Nanobody mutations against a Halorubellus DUF7344 protein

A proline, set in a loop among alanines and a valine, marked this site on the DUF7344 domain-containing protein from Halorubellus sp. JP-L1. Nearby strands carried arginines and aspartates, and a helix offered polar side chains. All complexes here were modeled, and all binding outcomes were predicted from them rather than measured.

Target: MAVDLGESERYRLLADSTRRAVLTVLDDTAAPVALQSLARDAAAARYSSGDPPDEVVEQTTVALHHNHLPRLADAGLVEYDRDRKRVVDCSNEIAVL

Starting nanobody: EVQLVESGGGLVQAGGSLRLSCAASGSISNIDQMGWYRQAPGKQRVVVASIFSDGSTYYSNSVKGRFTISRDNAKNTVYLQMNSLKPEDTAVYYCWLRTDSNKQYWGQGTQVTVSS

Backbone model:
């Protein structure tokens, strides 16, 4: 998967702290990976103890499913299966953001 | 700490079958996902198949219909049944797993060689 992001698009994608967290997790995680697993890890990365409450994980799951993963897919950074709720592929460009 | 041990690799004629096994041992808590990756000479390691804790599966397009992944939760073991093998399936096959805490473990690999 190859991506050529403009500078403005890169800034917009990196503006959100949850989106930054999920990109870091995806850089370290072998695809395919389930939405619930990504949400848990992204929430943990932002939560000071590293052990987020279930309600924070749920809120992160909703945000990833409806907002962040679709935006990353539109930018060509991930391949997201909405029906099965899995990221099935990731661009090498994630590592250089 | 978790150890993964693969078995079942070897040399097989095109059109043949092999069954890979991978047993997980050690301090195993909740296993979220298990699977198989392969690496052909000079190429990147790529996903072959994965099985999730709810029993659902994923297959790469190159193996759909020919390979079947399954798991035995009582033994913490994942299997890959490989049918209709082709020379392009020749690779080192790696077992891996992910825990609920996103710890990932890899096996040392088993060679599969498919001769024409």
């Amino acid at each position: 998967m190859a991506v050529d992001l403009g500078e403005s698009e890169r800034y917009r994608l990196l503006a959100d702290s949850t989106r930054r967290a999920v990109l870091t997790v995806l850089d370290d995680t072998a695809a395919p990976v389930a939405l619930q697993s990504l949400a848990r890890d992204a929430a943990a990365a932002r939560y000071s103890s590293g052990d987020p409450p279930d309600e924070v994980v749920e809120q992160t799951t909703v945000a990833l499913h409806h907002n962040h993963l679709p935006r990353l897919a539109d930018a060509g950074l991930v391949e997201y299966d909405r029906d099965r709720k899995r990221v099935v592929d990731c661009s090498n460009e994630i590592a250089v953001l | 700490e978790v150890q993964l041990v693969e078995s079942g690799g070897g040399l097989v004629q095109a059109g043949g079958s092999l069954r890979l096994s991978c047993a997980a041992s050690g301090s195993i808590s909740n296993i979220d996902q298990m699977g198989w990756y392969r690496q052909a000479p000079g190429k990147q390691r790529v996903v072959v198949a994965s099985i999730f804790s709810d029993g659902s599966t994923y297959y790469s397009n190159s193996v759909k219909g020919r390979f079947t992944i399954s798991r035995d939760n009582a033994k913490n073991t994942v299997y890959l049944q490989m049918n209709s093998l082709k020379p392009e399936d020749t690779a080192v096959y790696y077992c891996w797993l992910r825990t609920d805490s996103n710890k990932q473990y890899w096996g040392q690999g088993t060679q599969v060689t498919v001769s024409s």

Numbering runs sequentially along each chain, not by an antibody scheme. Each step mutated the nanobody and was compared with the working design, the best one up to then.

1. Glutamine 33 to arginine in CDR1 came with serine 50 to asparagine and phenylalanine 52 to threonine in CDR2. All three originals touched target Pro32, Gln33 through a backbone hydrogen bond, and Phe52 also met Ala34 and Arg86. Predicted binding trailed that of the working design by a wide margin. No reliable pose emerged. Crowding the proline with polar groups may have hurt, but no single mutation could be blamed.

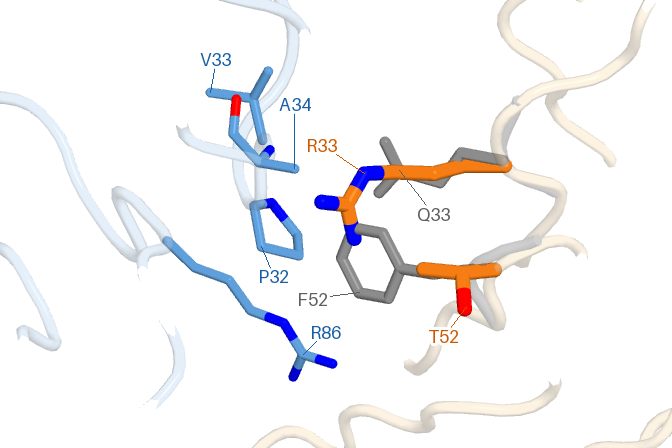
Phenylalanine 52 to threonine and glutamine 33 to arginine, laid onto the earlier pose near target Pro32, Val33, Ala34 and Arg86, with old side chains gray, new ones orange and target residues blue. Each close-up shows one of several predicted models, with close polar atoms joined by dashes; the text counts only contacts that most of the models share.

2. Serine 56 to isoleucine replaced a CDR2 hydrogen bond partner of target Arg86. The change decreased predicted affinity. The complex could not be placed with confidence, though losing the hydroxyl may have mattered in this setting.

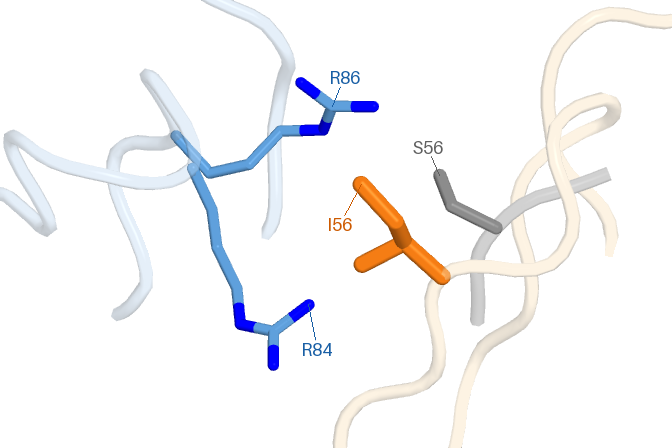
Serine 56 to isoleucine, beside target Arg84 and Arg86.

3. Phenylalanine 52 to tryptophan enlarged the ring lying against target Pro32, Ala34 and Arg86. The predicted verdict was strongly stabilizing, and this became the working design. Trp52 packed on Pro32 and Arg86, while binder Asn102 gained a hydrogen bond to the backbone of target Ser37. The broader indole probably suited both the proline ring and arginine's flat, charged end.

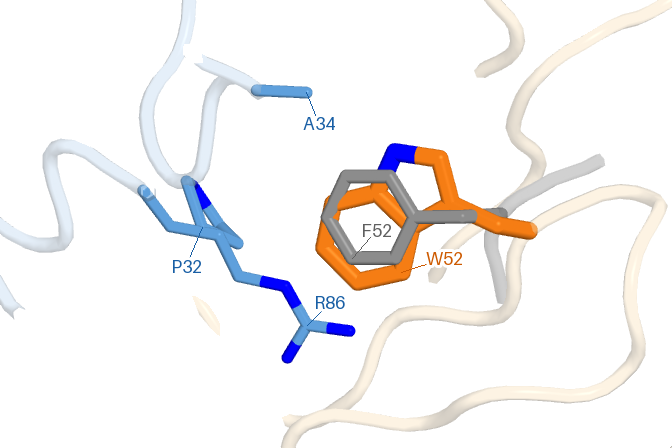
Phenylalanine 52 to tryptophan, with target Pro32, Ala34 and Arg86.

4. Arginine 98 to lysine altered a CDR3 residue that hydrogen-bonded to the backbone of target Ala30 and packed on Val33. Contact with the target was expected to weaken sharply. No dependable pose was found. Lysine kept the charge, so arginine's reach and spread of hydrogen bond donors were probably what counted.

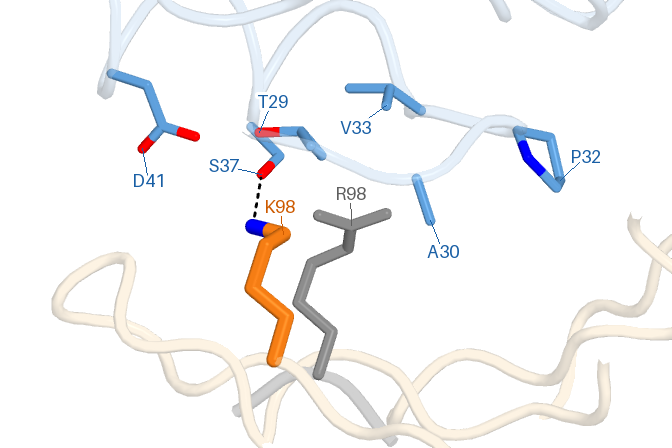
Arginine 98 to lysine, near target Thr29, Ala30, Pro32, Val33, Ser37 and Asp41.

5. Tryptophan 52 to phenylalanine was paired with serine 56 to aspartate. Trp52 had packed on target Pro32 and Arg86, and Ser56 had hydrogen-bonded to Arg86. With both in place, modeled binding was much weaker. Phe52 kept those partners and Asp56 formed salt bridges with target Arg84 and Arg86, but binder Thr57 lost its backbone bond to Arg86. The bridges apparently could not make up for the smaller ring.

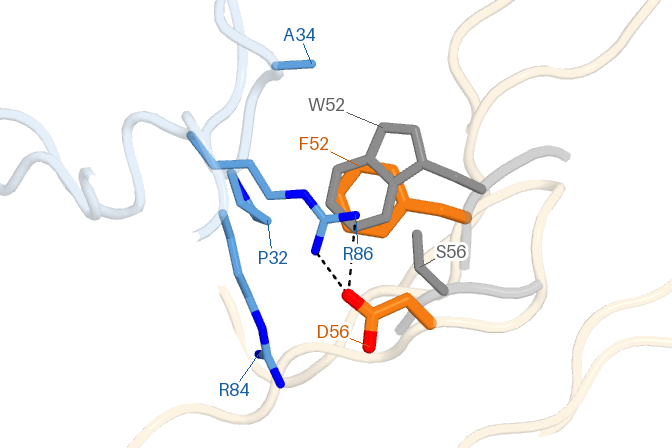
Tryptophan 52 to phenylalanine and serine 56 to aspartate, with target Pro32, Ala34, Arg84 and Arg86.

6. Tyrosine 58 to phenylalanine in CDR2 accompanied glutamine 104 to glutamate in CDR3. Tyr58 had rested on target Pro32 and Val88, and Gln104 had hydrogen-bonded to the backbones of Asp28 and Ala30. Predicted binding fell short of the working design's. Phe58 kept its packing, while Glu104 lay on target Thr29 and Ala30 and lost the Asp28 bond. An acid near that aspartate may have been unwelcome, although the missing hydroxyl could also have contributed.

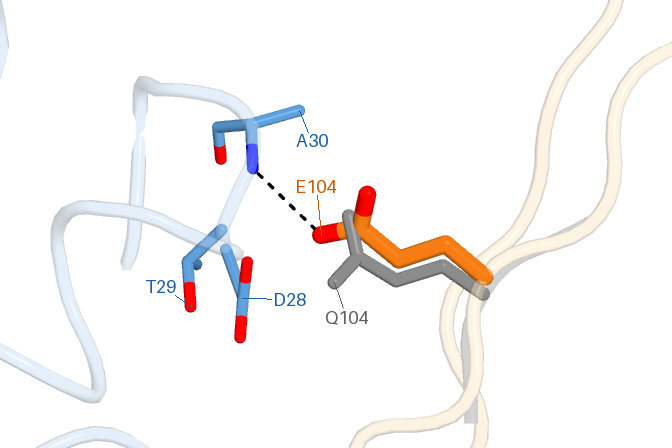
Glutamine 104 to glutamate, with target Asp28, Thr29 and Ala30.

7. Serine 56 to isoleucine was tried again, now alongside Trp52, removing the hydroxyl that bonded to target Arg86. It cut predicted affinity substantially. The pose was again uncertain, so there were no trustworthy contacts to explain the drop.

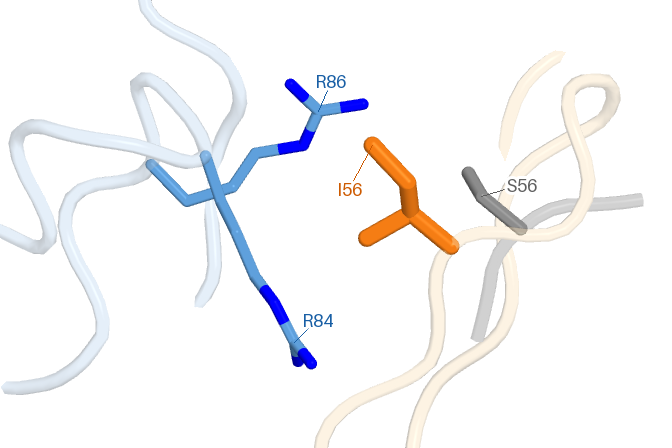
Serine 56 to isoleucine, near target Arg84 and Arg86.

8. Tryptophan 52 to phenylalanine, tyrosine 58 to alanine and glutamine 104 to glutamate went in together. The two rings had covered target Pro32, Arg86 and Val88, and Gln104 had bonded to the Asp28 and Ala30 backbones. The set was predicted to be strongly destabilizing. The nanobody adopted a different pose, with Ala58 touching only Pro32 and Glu104 forming a salt bridge to target Arg40. Shrinking both rings probably removed too much packing surface.

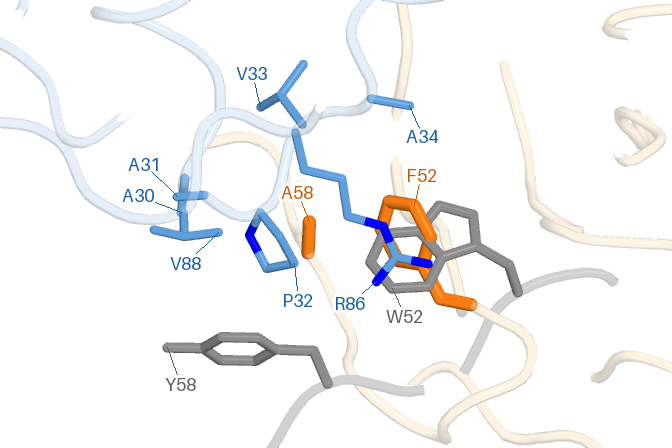
Tryptophan 52 to phenylalanine and tyrosine 58 to alanine, with target Ala30 through Ala34, Arg86 and Val88.

9. Asparagine 30 to serine and glutamine 33 to valine in CDR1 joined tryptophan 96 to isoleucine in CDR3. Asn30 had no stable contact, Gln33 bonded to the backbone of target Pro32, and Trp96 packed on Ala30. Contact with the target was expected to strengthen, and all three were carried forward. Ser30 stayed clear, while Val33 and Ile96 both packed on Pro32, as binder Val47 and Tyr58 left it. Framework Gln44 and Val47 gained target Asn92 and Asp89, respectively. Compact hydrophobic side chains plausibly fitted the proline better, though none was tested alone.

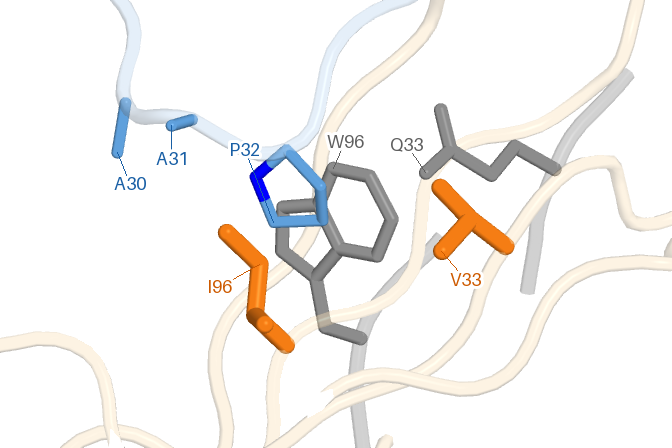
Tryptophan 96 to isoleucine and glutamine 33 to valine, with target Ala30, Ala31 and Pro32.

10. Tryptophan 52 to alanine removed a ring that now spanned target Pro32, Val33, Ala34 and Arg86. With alanine there, computed binding was far weaker. Ala52 only grazed Arg86, and binder Ser56, Tyr58 and Ile96 each lost a contact, despite a new salt bridge from binder Asp32 to Arg86. The indole seemed to support its neighbors as well as supply its own packing.

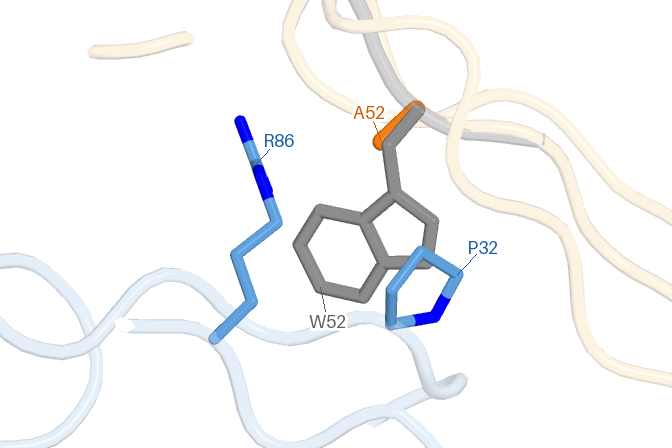
Tryptophan 52 to alanine, with the old binder laid onto the new pose beside target Pro32 and Arg86.

11. Aspartate 54 to glutamate and serine 56 to aspartate both lay in CDR2. Asp54 had formed a salt bridge with target Arg86, while Ser56 hydrogen-bonded to it and packed on Arg84. The variant's predicted binding lagged behind the working design's. Glu54 kept the bridge and Asp56 bridged both arginines, but binder Ile96 left target Pro32. Exposed salt bridges often gain little over contact with water, perhaps too little here to offset lost packing.

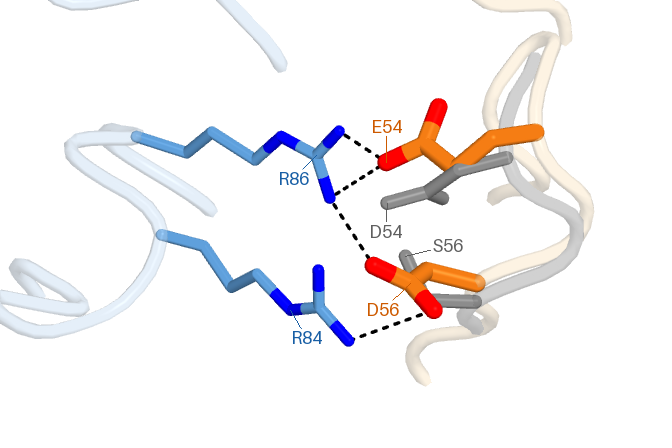
Serine 56 to aspartate and aspartate 54 to glutamate, with target Arg84 and Arg86.

12. Serine 56 to tyrosine was combined with arginine 98 to threonine. Ser56 had met target Arg84 and Arg86, and Arg98 had hydrogen-bonded to Thr29, Ala30 and Pro32 while packing on Val33. The pair lowered predicted affinity. Tyr56 bonded to target Asp81 and lay on Arg84, but Thr98 scarcely reached Pro32, and binder Tyr58 and Ile96 lost contacts. Losing arginine's network was the likelier cause, consistent with step 4.

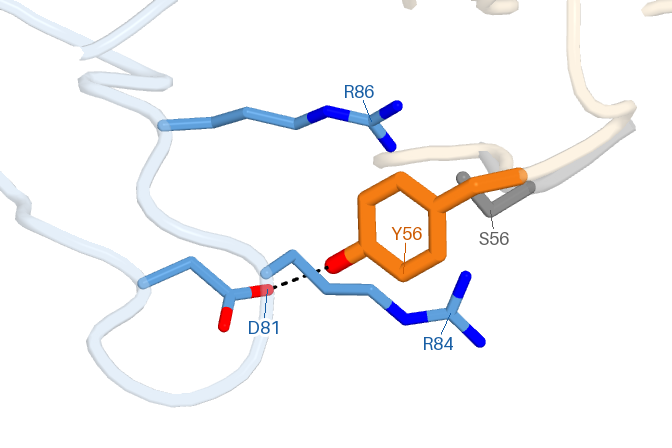
Serine 56 to tyrosine, with target Asp81, Arg84 and Arg86.

13. Serine 56 to glycine came with asparagine 102 to lysine in CDR3. Ser56 had contacted target Arg84 and Arg86, and Asn102 had hydrogen-bonded to Asp41 and the Ser37 backbone. The prediction was heavily destabilizing. Both replacements made only marginal contact, and binder Tyr37, Gln104 and Trp106 lost contacts with target Ala30. Lysine formed no salt bridge with Asp41, suggesting that a short amide fitted this helix better, though glycine may have shared the blame.

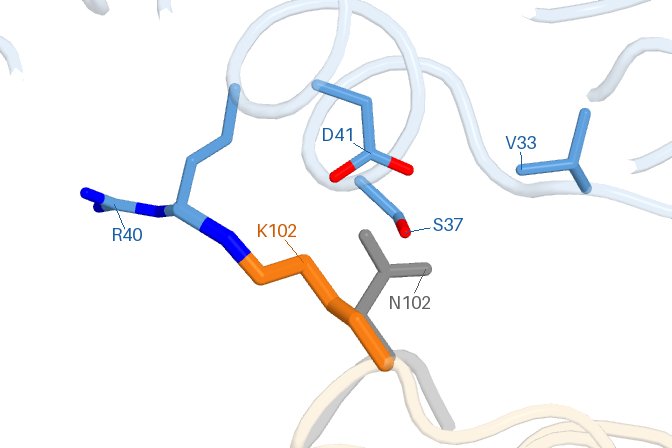
Asparagine 102 to lysine, with target Val33, Ser37, Arg40 and Asp41.

14. Serine 56 to isoleucine returned, with glutamine 104 to valine. Ser56 had packed on target Arg84 and bonded to Arg86, and Gln104 had bonded to Thr29 and the Ala30 backbone. The interaction was expected to strengthen, and both mutations were kept. Ile56 packed on Arg84, and Val104 just brushed Thr29. Binder Tyr58 moved from target Glu79 to hydrogen-bond with Asp81 and Arg86, perhaps replacing serine's contribution. Since isoleucine alone had fared worse twice, the gain probably depended on Val104 or the step 9 mutations.

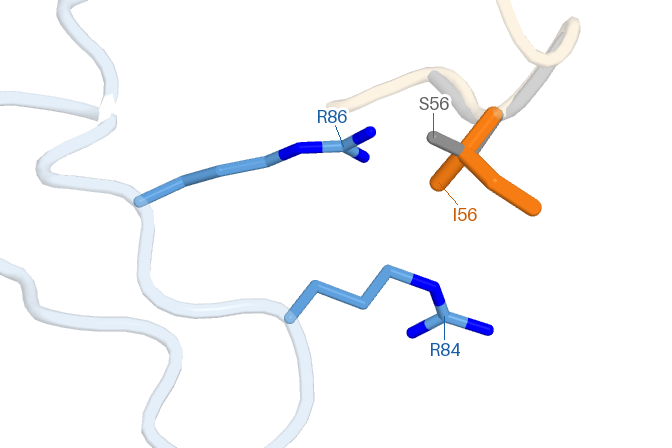
Serine 56 to isoleucine, with target Arg84 and Arg86 drawn.

15. Tryptophan 52 to glutamine and tyrosine 58 to histidine replaced two CDR2 aromatics. Trp52 had covered target Pro32 through Ala34 and Arg86, and Tyr58 had contacted Asp81, Arg86 and Val88. With these in place, predicted binding was much weaker. No convincing pose remained, plausibly because the smaller, more polar replacements could not cover the same surface.

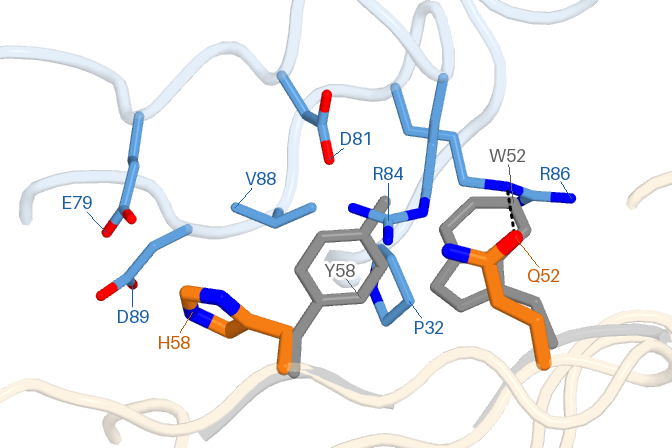
Tyrosine 58 to histidine and tryptophan 52 to glutamine, near target Pro32, Glu79, Asp81, Arg84, Arg86, Val88 and Asp89.

16. Serine 50 to glycine removed a small side chain packed on target Pro32. Modeled binding fell far below the working design's. Gly50 made no lasting contact, and binder Tyr58 swung back to target Glu79, giving up Asp81 and its hydrogen bond to Arg86. A gap beside the proline, or a looser backbone, may have unsettled CDR2.

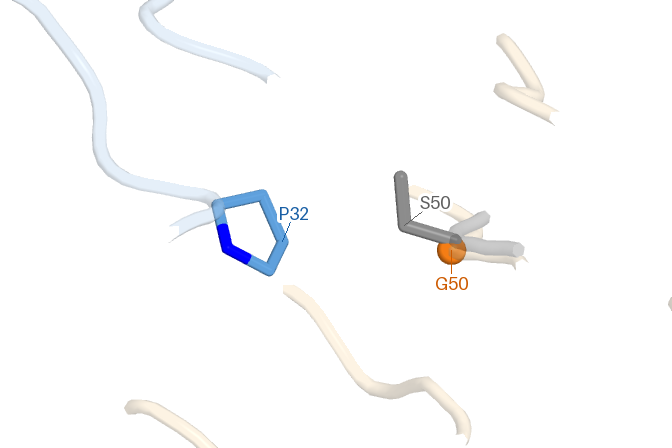
Serine 50 to glycine, beside target Pro32.

17. Aspartate 54 to tyrosine was paired with asparagine 102 to glutamine. Asp54 had formed a salt bridge with target Arg86, and Asn102 had bonded to Ser37 and Asp41. Together they sharply reduced predicted affinity. The pose was unreliable, so the lost charge and the longer amide both remained suspects.

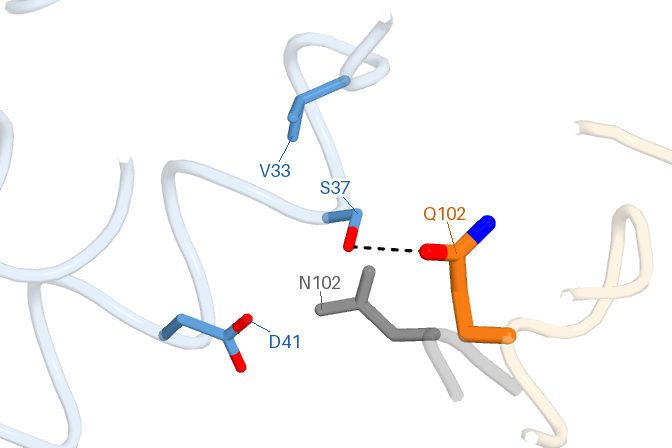
Asparagine 102 to glutamine, near target Val33, Ser37 and Asp41.

The best design came from step 14, with a confidently modeled interface and far better predicted binding than the start. It carried Ser30, Val33, Trp52, Ile56, Ile96 and Val104.

Final nanobody: EVQLVESGGGLVQAGGSLRLSCAASGSISSIDVMGWYRQAPGKQRVVVASIWSDGITYYSNSVKGRFTISRDNAKNTVYLQMNSLKPEDTAVYYCILRTDSNKVYWGQGTQVTVSS

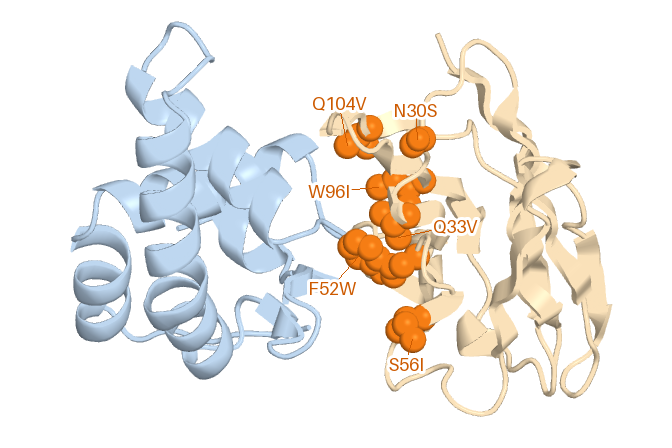
The final complex, with the target pale blue, the binder pale orange and side chains that differ from the start as orange spheres.

Overall, the predictions favored enclosing target Pro32 with tryptophan at binder position 52, serine at 50 and compact hydrophobic residues at 33 and 96, although those last two were only tested as part of a group. Target Arg86 was best served by the binder's Trp52, Asp54 and Tyr58, with Ile56 against neighboring Arg84 favored only in the later background. In CDR3, the models preferred arginine at 98 for the target's loop backbone and asparagine at 102 for its helix.

The clearest things to avoid were a smaller residue at binder position 52, glycine at 50 and lysine at 98. Variants adding acids at 56 or 104 also had weaker predicted binding, even when they formed new salt bridges, though always alongside other mutations. The predictions favored close packing and well-placed hydrogen bonds over extra charge pairs.